Interviewer: The target is a PadR family transcriptional regulator from Mycoplasmatota: MISSDVIRGHIDTIILNLLTDKDMYGYELVSVIKEKSNSLFNIKEATLYSVLQRLETKELIVSYFGEKSHGRKRRYYKITPLGRAYLKEMIEEWKILKNIMHHMLGVQKDE

The starting nanobody, numbered sequentially along its chain, is: QVQLQESGGGLVQAGGSLRLSCAGSGRTDGIFAMAWFRQAPGKEREFVSSINFRDGEIVYRDSVKGRFTIARDNAANAVYLQMNSLKPEDTAVYYCAALDPRYRDVYWGQGTQVTVSS

In silico complex, binder last:
Amino acid sequence: MISSDVIRGHIDTIILNLLTDKDMYGYELVSVIKEKSNSLFNIKEATLYSVLQRLETKELIVSYFGEKSHGRKRRYYKITPLGRAYLKEMIEEWKILKNIMHHMLGVQKDE
Amino acid sequence: QVQLQESGGGLVQAGGSLRLSCAGSGRTDGIFAMAWFRQAPGKEREFVSSINFRDGEIVYRDSVKGRFTIARDNAANAVYLQMNSLKPEDTAVYYCAALDPRYRDVYWGQGTQVTVSS
């Protein structure tokens, strides 16, 4: 498990990147984050919805209600073109940070 | 810390043209992209166009593609939106937005009214 404080600065980037693949609803995002991180990052539902609200207020994502599915209407989130531009910038920032941390901490890339 | 000001709105006949401008002031050195949104009465605000200053990527909403052109003013932190072949459904308040990663925020202008009469 990783501390939510450690990953908090990157949650926006993670969510935006996931939404480039397809529109998703909140519980689906929770599940996909857990799966793709090999359960090392389990975002709390309240934290996820707080982030989604922030991203939507900034017009980086939009939401809509889909057709009834499994007997329920679900709120789906979709990345906007502005969100895609923001994501590209955040990915480049991450690459710079990764290199800074590797150099300053003396940690070499293993792969 | 960034102020955006739109200009160029007004009343125009269907089929006509307008050019909107957006100029940024204040701490604009971190802006990497600018965009136009619009909001018609009783509707949600919607994306119109964006330009990414890093790589020059331009995106248009499908309904304006081929009619609208976004461009950067090389001498300023400014963009314009050339709107041709205007339709009544383009009637809205048009908003400028700017992205600055240093503050992880989106800055908005106050909007300029565009009215297209039939």
């Amino acid at each position: 498990m990783i501390s939510s404080d450690v990953i908090r600065g990157h949650i926006d980037t993670i969510i935006l990147n996931l939404l480039t693949d397809k529109d998703m609803y909140g519980y689906e995002l929770v599940s996909v984050i857990k799966e793709k991180s090999n359960s090392l990052f389990n975002i709390k539902e309240a934290t996820l919805y707080s982030v989604l609200q922030r991203l939507e207020t900034k017009e980086l994502i939009v939401s809509y209600f889909g057709e009834k599915s499994h007997g329920r209407k679900r709120r789906y989130y979709k990345i906007t073109p502005l969100g895609r531009a923001y994501l590209k910038e955040m990915i480049e920032e991450w690459k710079i940070l990764k290199n800074i941390m590797h150099h300053m901490l003396g940690v070499q890339k293993d792969e | 810390q960034v102020q955006l000001q739109e200009s160029g709105g007004g009343l125009v006949q269907a089929g006509g043209s307008l050019r909107l401008s957006c100029a940024g002031s204040g701490r604009t050195d971190g802006i990497f992209a600018m965009a136009w949104f619009r909001q018609a009465p009783g509707k949600e605000r919607e994306f119109v166009s964006s330009i990414n200053f890093r790589d020059g990527e331009i995106v248009y909403r499908d309904s304006v593609k081929g009619r609208f052109t976004i461009a950067r003013d090389n001498a300023a932190n400014a963009v314009y939106l050339q709107m041709n072949s205007l339709k009544p459904e383009d009637t809205a308040v048009y908003y400028c937005a700017a992205l600055d990663p240093r503050y992880r925020d989106v800055y908005w202008g106050q909007g300029t009214q565009v009215t297209v009469s039939s």

Every structure and every effect on binding here is computed, not measured.

What does F32Y/D55R/E57D/L99Y do?

Designer: It scores far below the start, with no reliable pose. Originally, the binder's Phe32 and Leu99 lie against target Tyr86, while Asp55 and Glu57 form salt bridges with target Lys88. Arginine at 55 might repel that lysine, but no swap can be singled out.

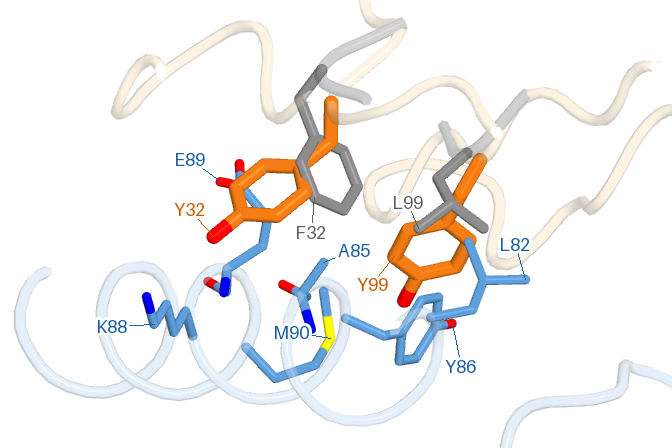
L99Y and F32Y, laid onto the earlier pose near target Leu82, Tyr86 and Glu89, with old side chains gray, new ones orange and target residues blue. These views use one predicted model apiece and draw its polar contacts as dashes; a bond that most other predictions lack is treated as absent in the text.

Interviewer: And F32H/N52T/R54K/D105H?

Designer: It also ranks far worse and cannot be placed with confidence. The swaps alter Phe32, Arg54 with its salt bridge to target Glu89, and two marginal contacts. Which change matters is unclear.

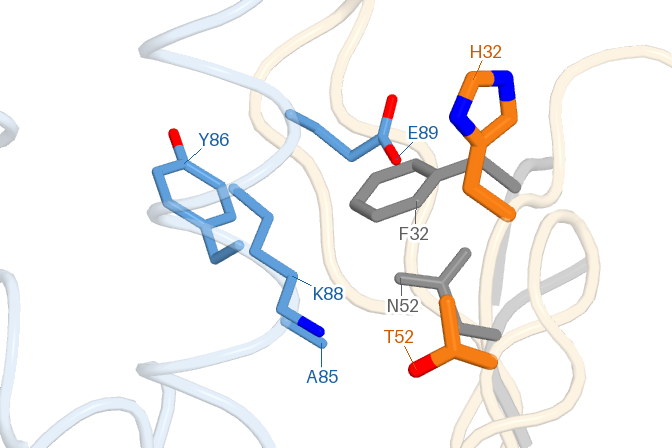
F32H and N52T beside target Ala85, Tyr86, Lys88 and Glu89.

Interviewer: What about F32T alone?

Designer: The modelled interface improves, making this the running best. In CDR1, Phe32 covers target Ala85, Tyr86 and Glu89, whereas threonine keeps only Glu89. The binder's Leu99 trades target Leu82 for Ala85, and Arg104 gains a hydrogen bond to the backbone of target Gly9. The smaller side chain may let the neighboring loop resettle.

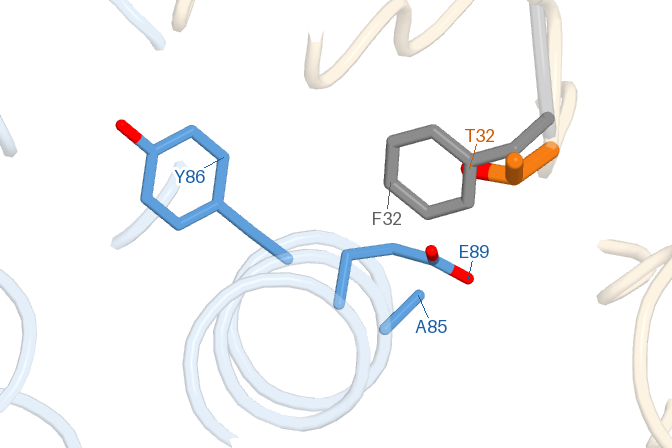
F32T next to target Ala85, Tyr86 and Glu89.

Interviewer: How does V106F fare?

Designer: It scores far below the running best, without a dependable pose. Val106, in CDR3, rests against target Leu82. Both side chains are hydrophobic, so the likely problem is fitting a rigid ring into valine's space.

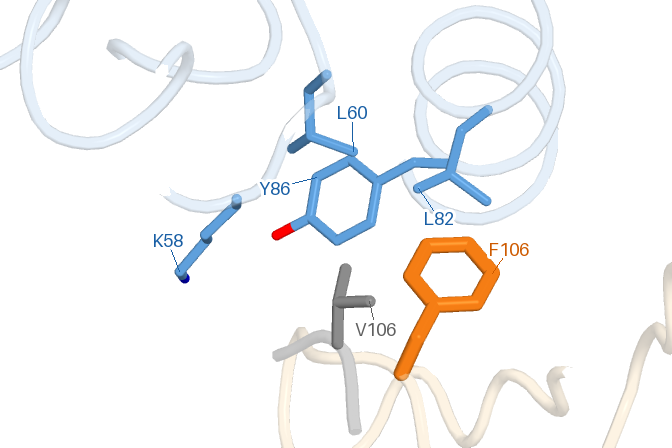
V106F among target Lys58, Leu60, Leu82 and Tyr86.

Interviewer: And A35M/V59W/R104K/V106L?

Designer: It ranks about level, so the running best stays. Met35 and Leu106 contact target Leu82, and Trp59 extends from target Pro81 to Arg84. However, Lys104 loses arginine's contacts, including the salt bridge to target Glu93, and makes only a backbone hydrogen bond to Tyr86. Framework residues Phe37 and Trp108 also lose packing. Gains and losses may cancel.

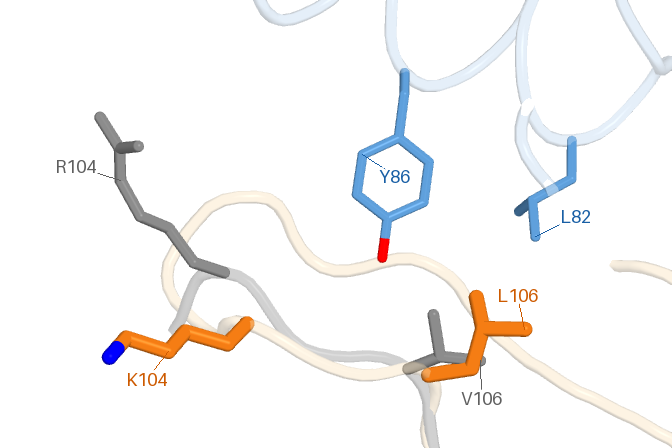
R104K and V106L near target Leu82 and Tyr86, with the old binder laid onto the new pose.

Interviewer: What happens with R104T?

Designer: The modelled interface deteriorates sharply, leaving no trustworthy pose. From CDR3, Arg104 hydrogen-bonds with target Gly9 and Lys58, lies along Met90 and pairs with Glu93. The previous mutant holds level without that salt bridge, so threonine's short, branched shape may matter as well as the lost charge.

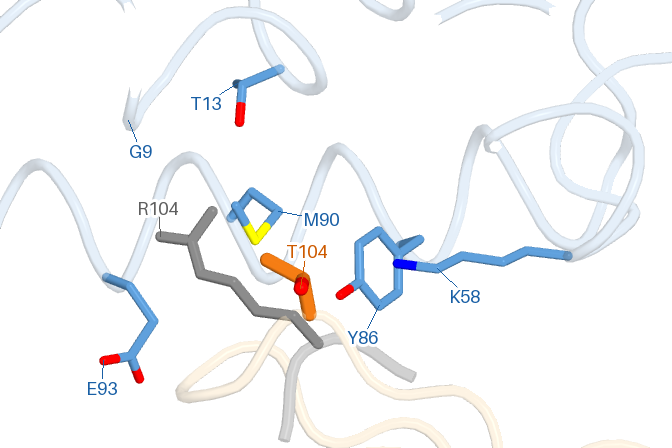
R104T with target Gly9, Lys58, Tyr86, Met90 and Glu93.

Interviewer: What does L99A do?

Designer: It ranks better and becomes the running best. Leu99, in CDR3, contacts target Ala85 and Tyr86; alanine touches Leu82 instead. The binder's Asn52 now meets Ala85 and Pro101 meets Tyr86, although the hydrogen bond to Gly9 goes. Removing bulk plausibly lets the loops settle around the target helix.

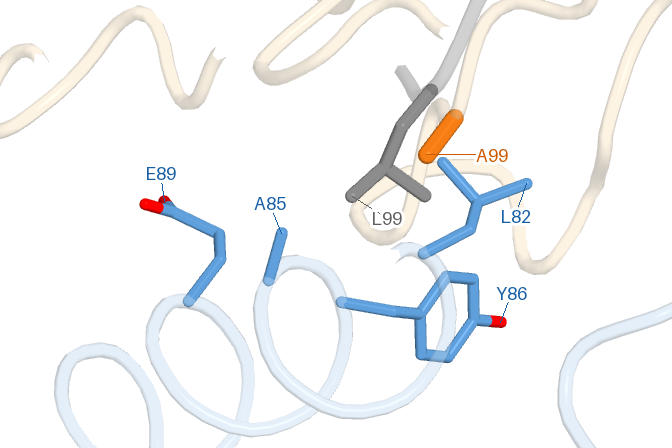
L99A facing target Leu82, Ala85, Tyr86 and Glu89.

Interviewer: And N52L/P101K/R104K/V106F?

Designer: That is expected to hurt badly, and no convincing pose emerges. It replaces Asn52 at target Ala85, Pro101 at Tyr86, Glu89 and Met90, Arg104 at Glu93, and Val106 at Lys58 and Leu60. V106F is a suspect given its earlier result alone, but the others may contribute.

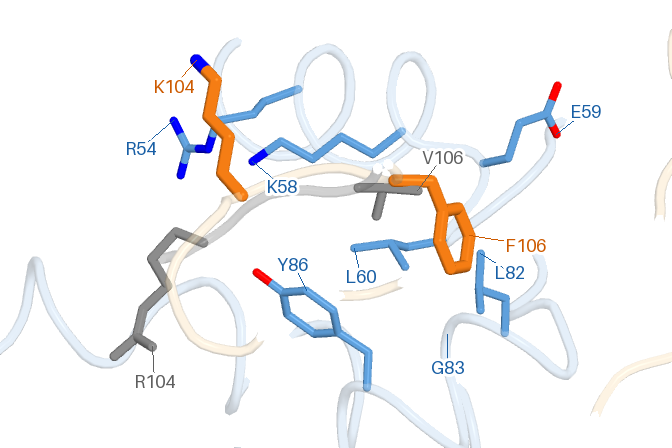
R104K and V106F, laid onto the earlier pose near target Lys58, Leu60, Leu82 and Tyr86.

Interviewer: How about A99M?

Designer: It ranks far worse, with its placement unresolved. Ala99 sits against target Leu82, and methionine probably crowds that spot. This fits alanine scoring above leucine here.

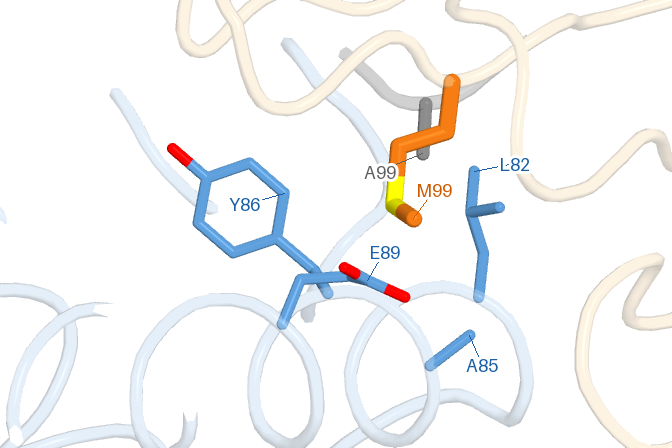
A99M alongside target Leu82, Ala85, Tyr86 and Glu89.

Interviewer: What about going back with T32F?

Designer: It scores below the running best, so Thr32 stays. Either side chain contacts just target Glu89. The ring adds bulk without a new partner, though the contacts don't really explain the drop.

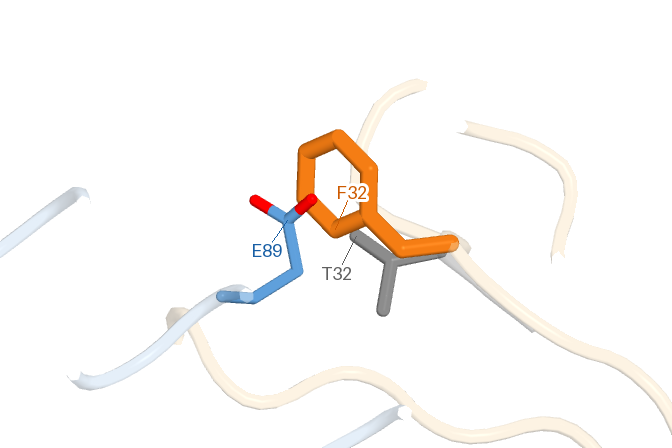
T32F beside target Glu89.

Interviewer: And T32F/A97G/P101R/V106T?

Designer: The modelled interface improves, and all four swaps enter the running best. Where Pro101 offers only packing, Arg101 forms salt bridges with target Glu89 and Glu93, acidic neighbors on one helix face. Thr106 is about valine's size but adds a hydrogen bond to the backbone of target Lys58. Phe32 now reaches target Tyr86, Gly97 makes no lasting contact, and the binder's Ala35 and Trp108 gain Leu82. The charge pairing is an appealing explanation, but it isn't isolated.

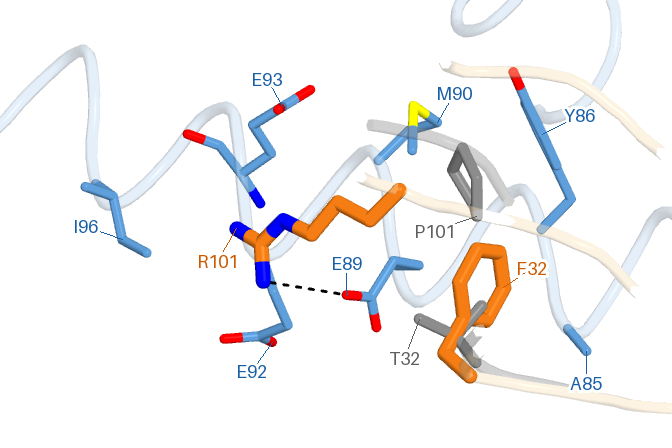
P101R and T32F along target Tyr86, Glu89, Met90 and Glu93.

Interviewer: What does E57Q change?

Designer: The mutant scores about the same and isn't kept. Neutral glutamine loses this CDR2 position's salt bridge to target Lys88, while the binder's Thr106 picks up Leu60. The bridge seems dispensable, perhaps because Asp55 still pairs with that lysine.

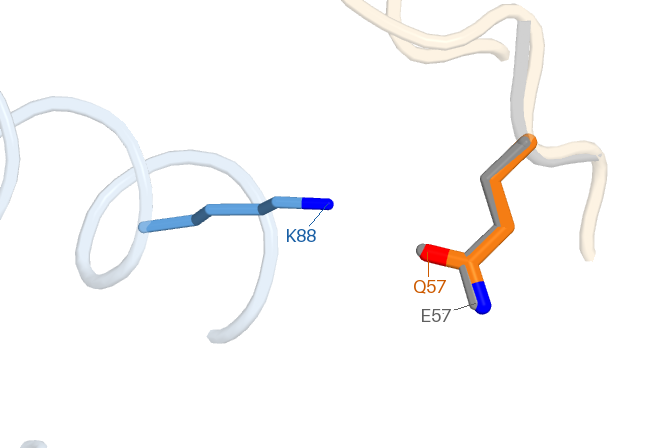
E57Q near target Lys88.

Interviewer: And A35M/R54T/A99V/R101H?

Designer: It falls far below the running best and yields no credible pose. Two alanines near target Leu82 grow, and both arginines pairing with target Glu89 disappear. Crowding, lost charge or both could be responsible.

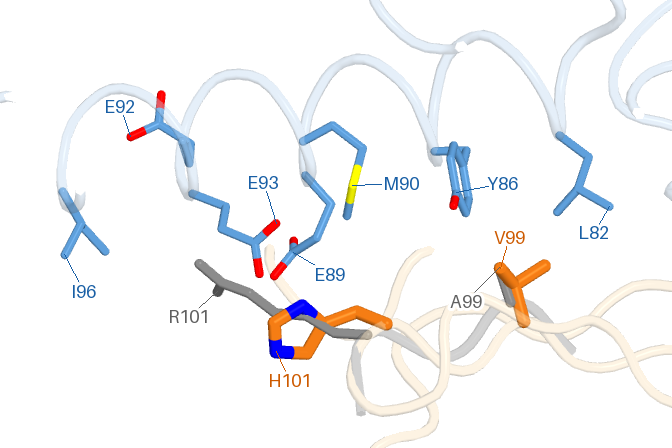
R101H and A99V with target Leu82, Tyr86, Glu89 and Glu93.

Interviewer: How does N52D/G56D/R101F/T106V rank?

Designer: Worse than the running best. Asp52 gains a salt bridge to target Lys88, and Asp56 finds no steady partner. Phe101 touches target Glu89 but loses both of arginine's bridges, while Val106 contacts Lys58 and Tyr86 without threonine's hydrogen bond. The new pairing apparently doesn't make up for these losses.

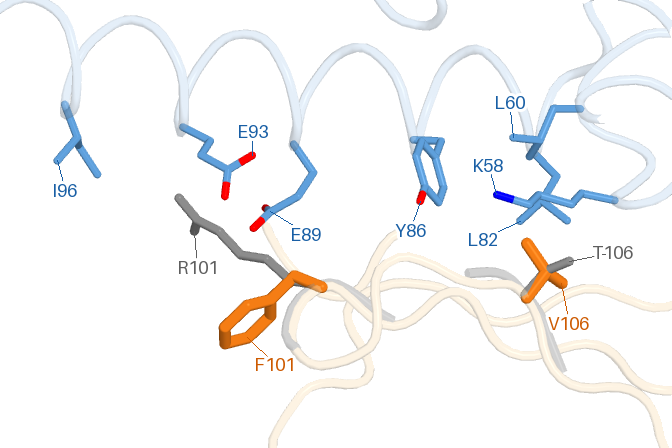
T106V and R101F near target Lys58, Tyr86, Glu89 and Glu93.

Interviewer: What about G97A/R101V/D105E/T106V?

Designer: It is expected to hurt. Val101 retains only packing against target Glu89, and Val106 swaps the Lys58 hydrogen bond for added contact with Leu82 and Tyr86. Glu105 makes a backbone hydrogen bond to target Tyr86, and Ala97 stays out of steady contact. Again, the lost polar interactions at 101 and 106 may outweigh the gains.

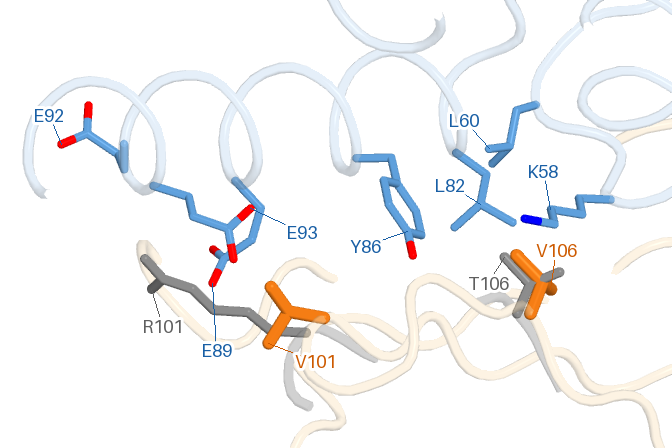
T106V and R101V around target Lys58, Leu82, Tyr86, Glu89 and Glu93.

Interviewer: And D29S/N52D/G97A/R101V?

Designer: The modelled interface deteriorates severely, with no settled pose. The binder's Asp29 and Gly97 have no stable contacts to lose, Asn52 lies against target Ala85, and Arg101's bridges go. Other mutants keep a pose without that arginine, so the contacts don't explain a drop this large.

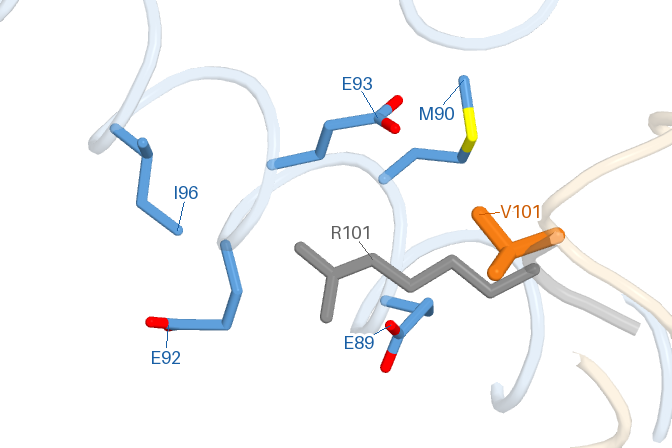
R101V facing target Glu89, Met90, Glu92 and Glu93.

Interviewer: What does S50L/D55N/R101L/R104Q do?

Designer: It scores below the running best. Leu50 gains packing against target Pro81, but Asn55 lets go of Lys88. Leu101 touches target Glu89 and Glu93 without pairing with their charges, and Gln104 keeps only the backbone hydrogen bond to Lys58. Nonpolar contact seems a poor substitute for the lost salt bridges.

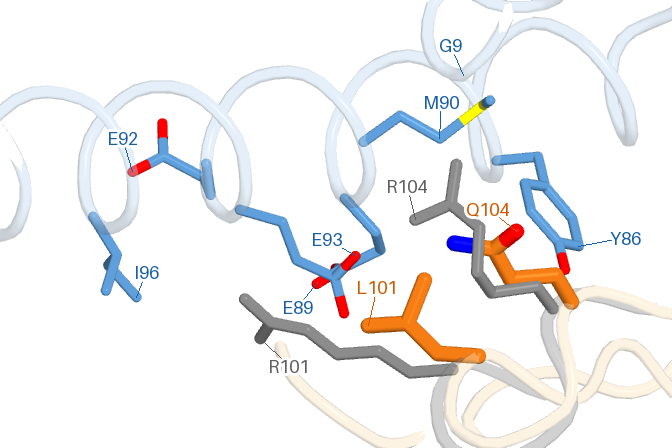
R101L and R104Q near target Tyr86, Glu89 and Glu93.

Interviewer: Which design is best overall?

Designer: The one from T32F/A97G/P101R/V106T. It ranks far better than the start and has a confidently predicted interface. With Phe32 restored, its net swaps are A97G/L99A/P101R/V106T: QVQLQESGGGLVQAGGSLRLSCAGSGRTDGIFAMAWFRQAPGKEREFVSSINFRDGEIVYRDSVKGRFTIARDNAANAVYLQMNSLKPEDTAVYYCGAADRRYRDTYWGQGTQVTVSS

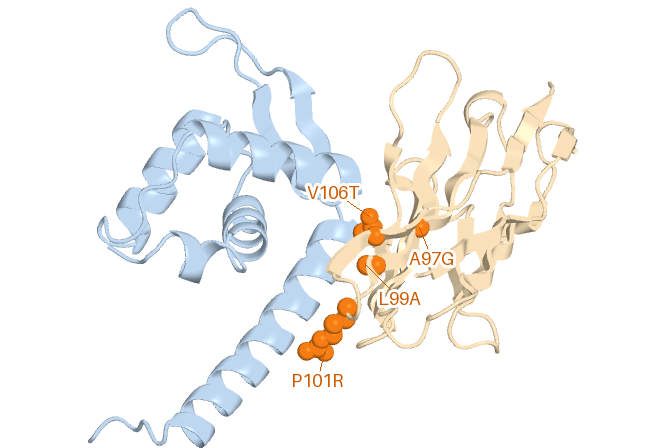
The whole final complex, with the target pale blue, the binder pale orange and side chains that differ from the start as orange spheres.

Interviewer: So what does this target want from a binder?

Designer: The predictions favor charge pairing around a snug hydrophobic patch. The binder's Arg54, Arg101 and Arg104 meet target Glu89 and Glu93. Asp55 and Glu57 meet target Lys88, though Glu57 can be neutralized. Ala35, Phe37 and Trp108 cover target Leu82, while Phe47 and Val59 cover Pro81.

Binder position 99 does best as a small alanine, and 106 suits a compact side chain, with threonine able to hydrogen-bond to target Lys58. Position 32 depends on context: threonine scores above phenylalanine in single swaps, yet the best design has the ring.

The predictions argue against methionine at 99, phenylalanine at 106 and threonine at 104. Every mutant that replaces Arg101 also ranks worse, although each carries other swaps too.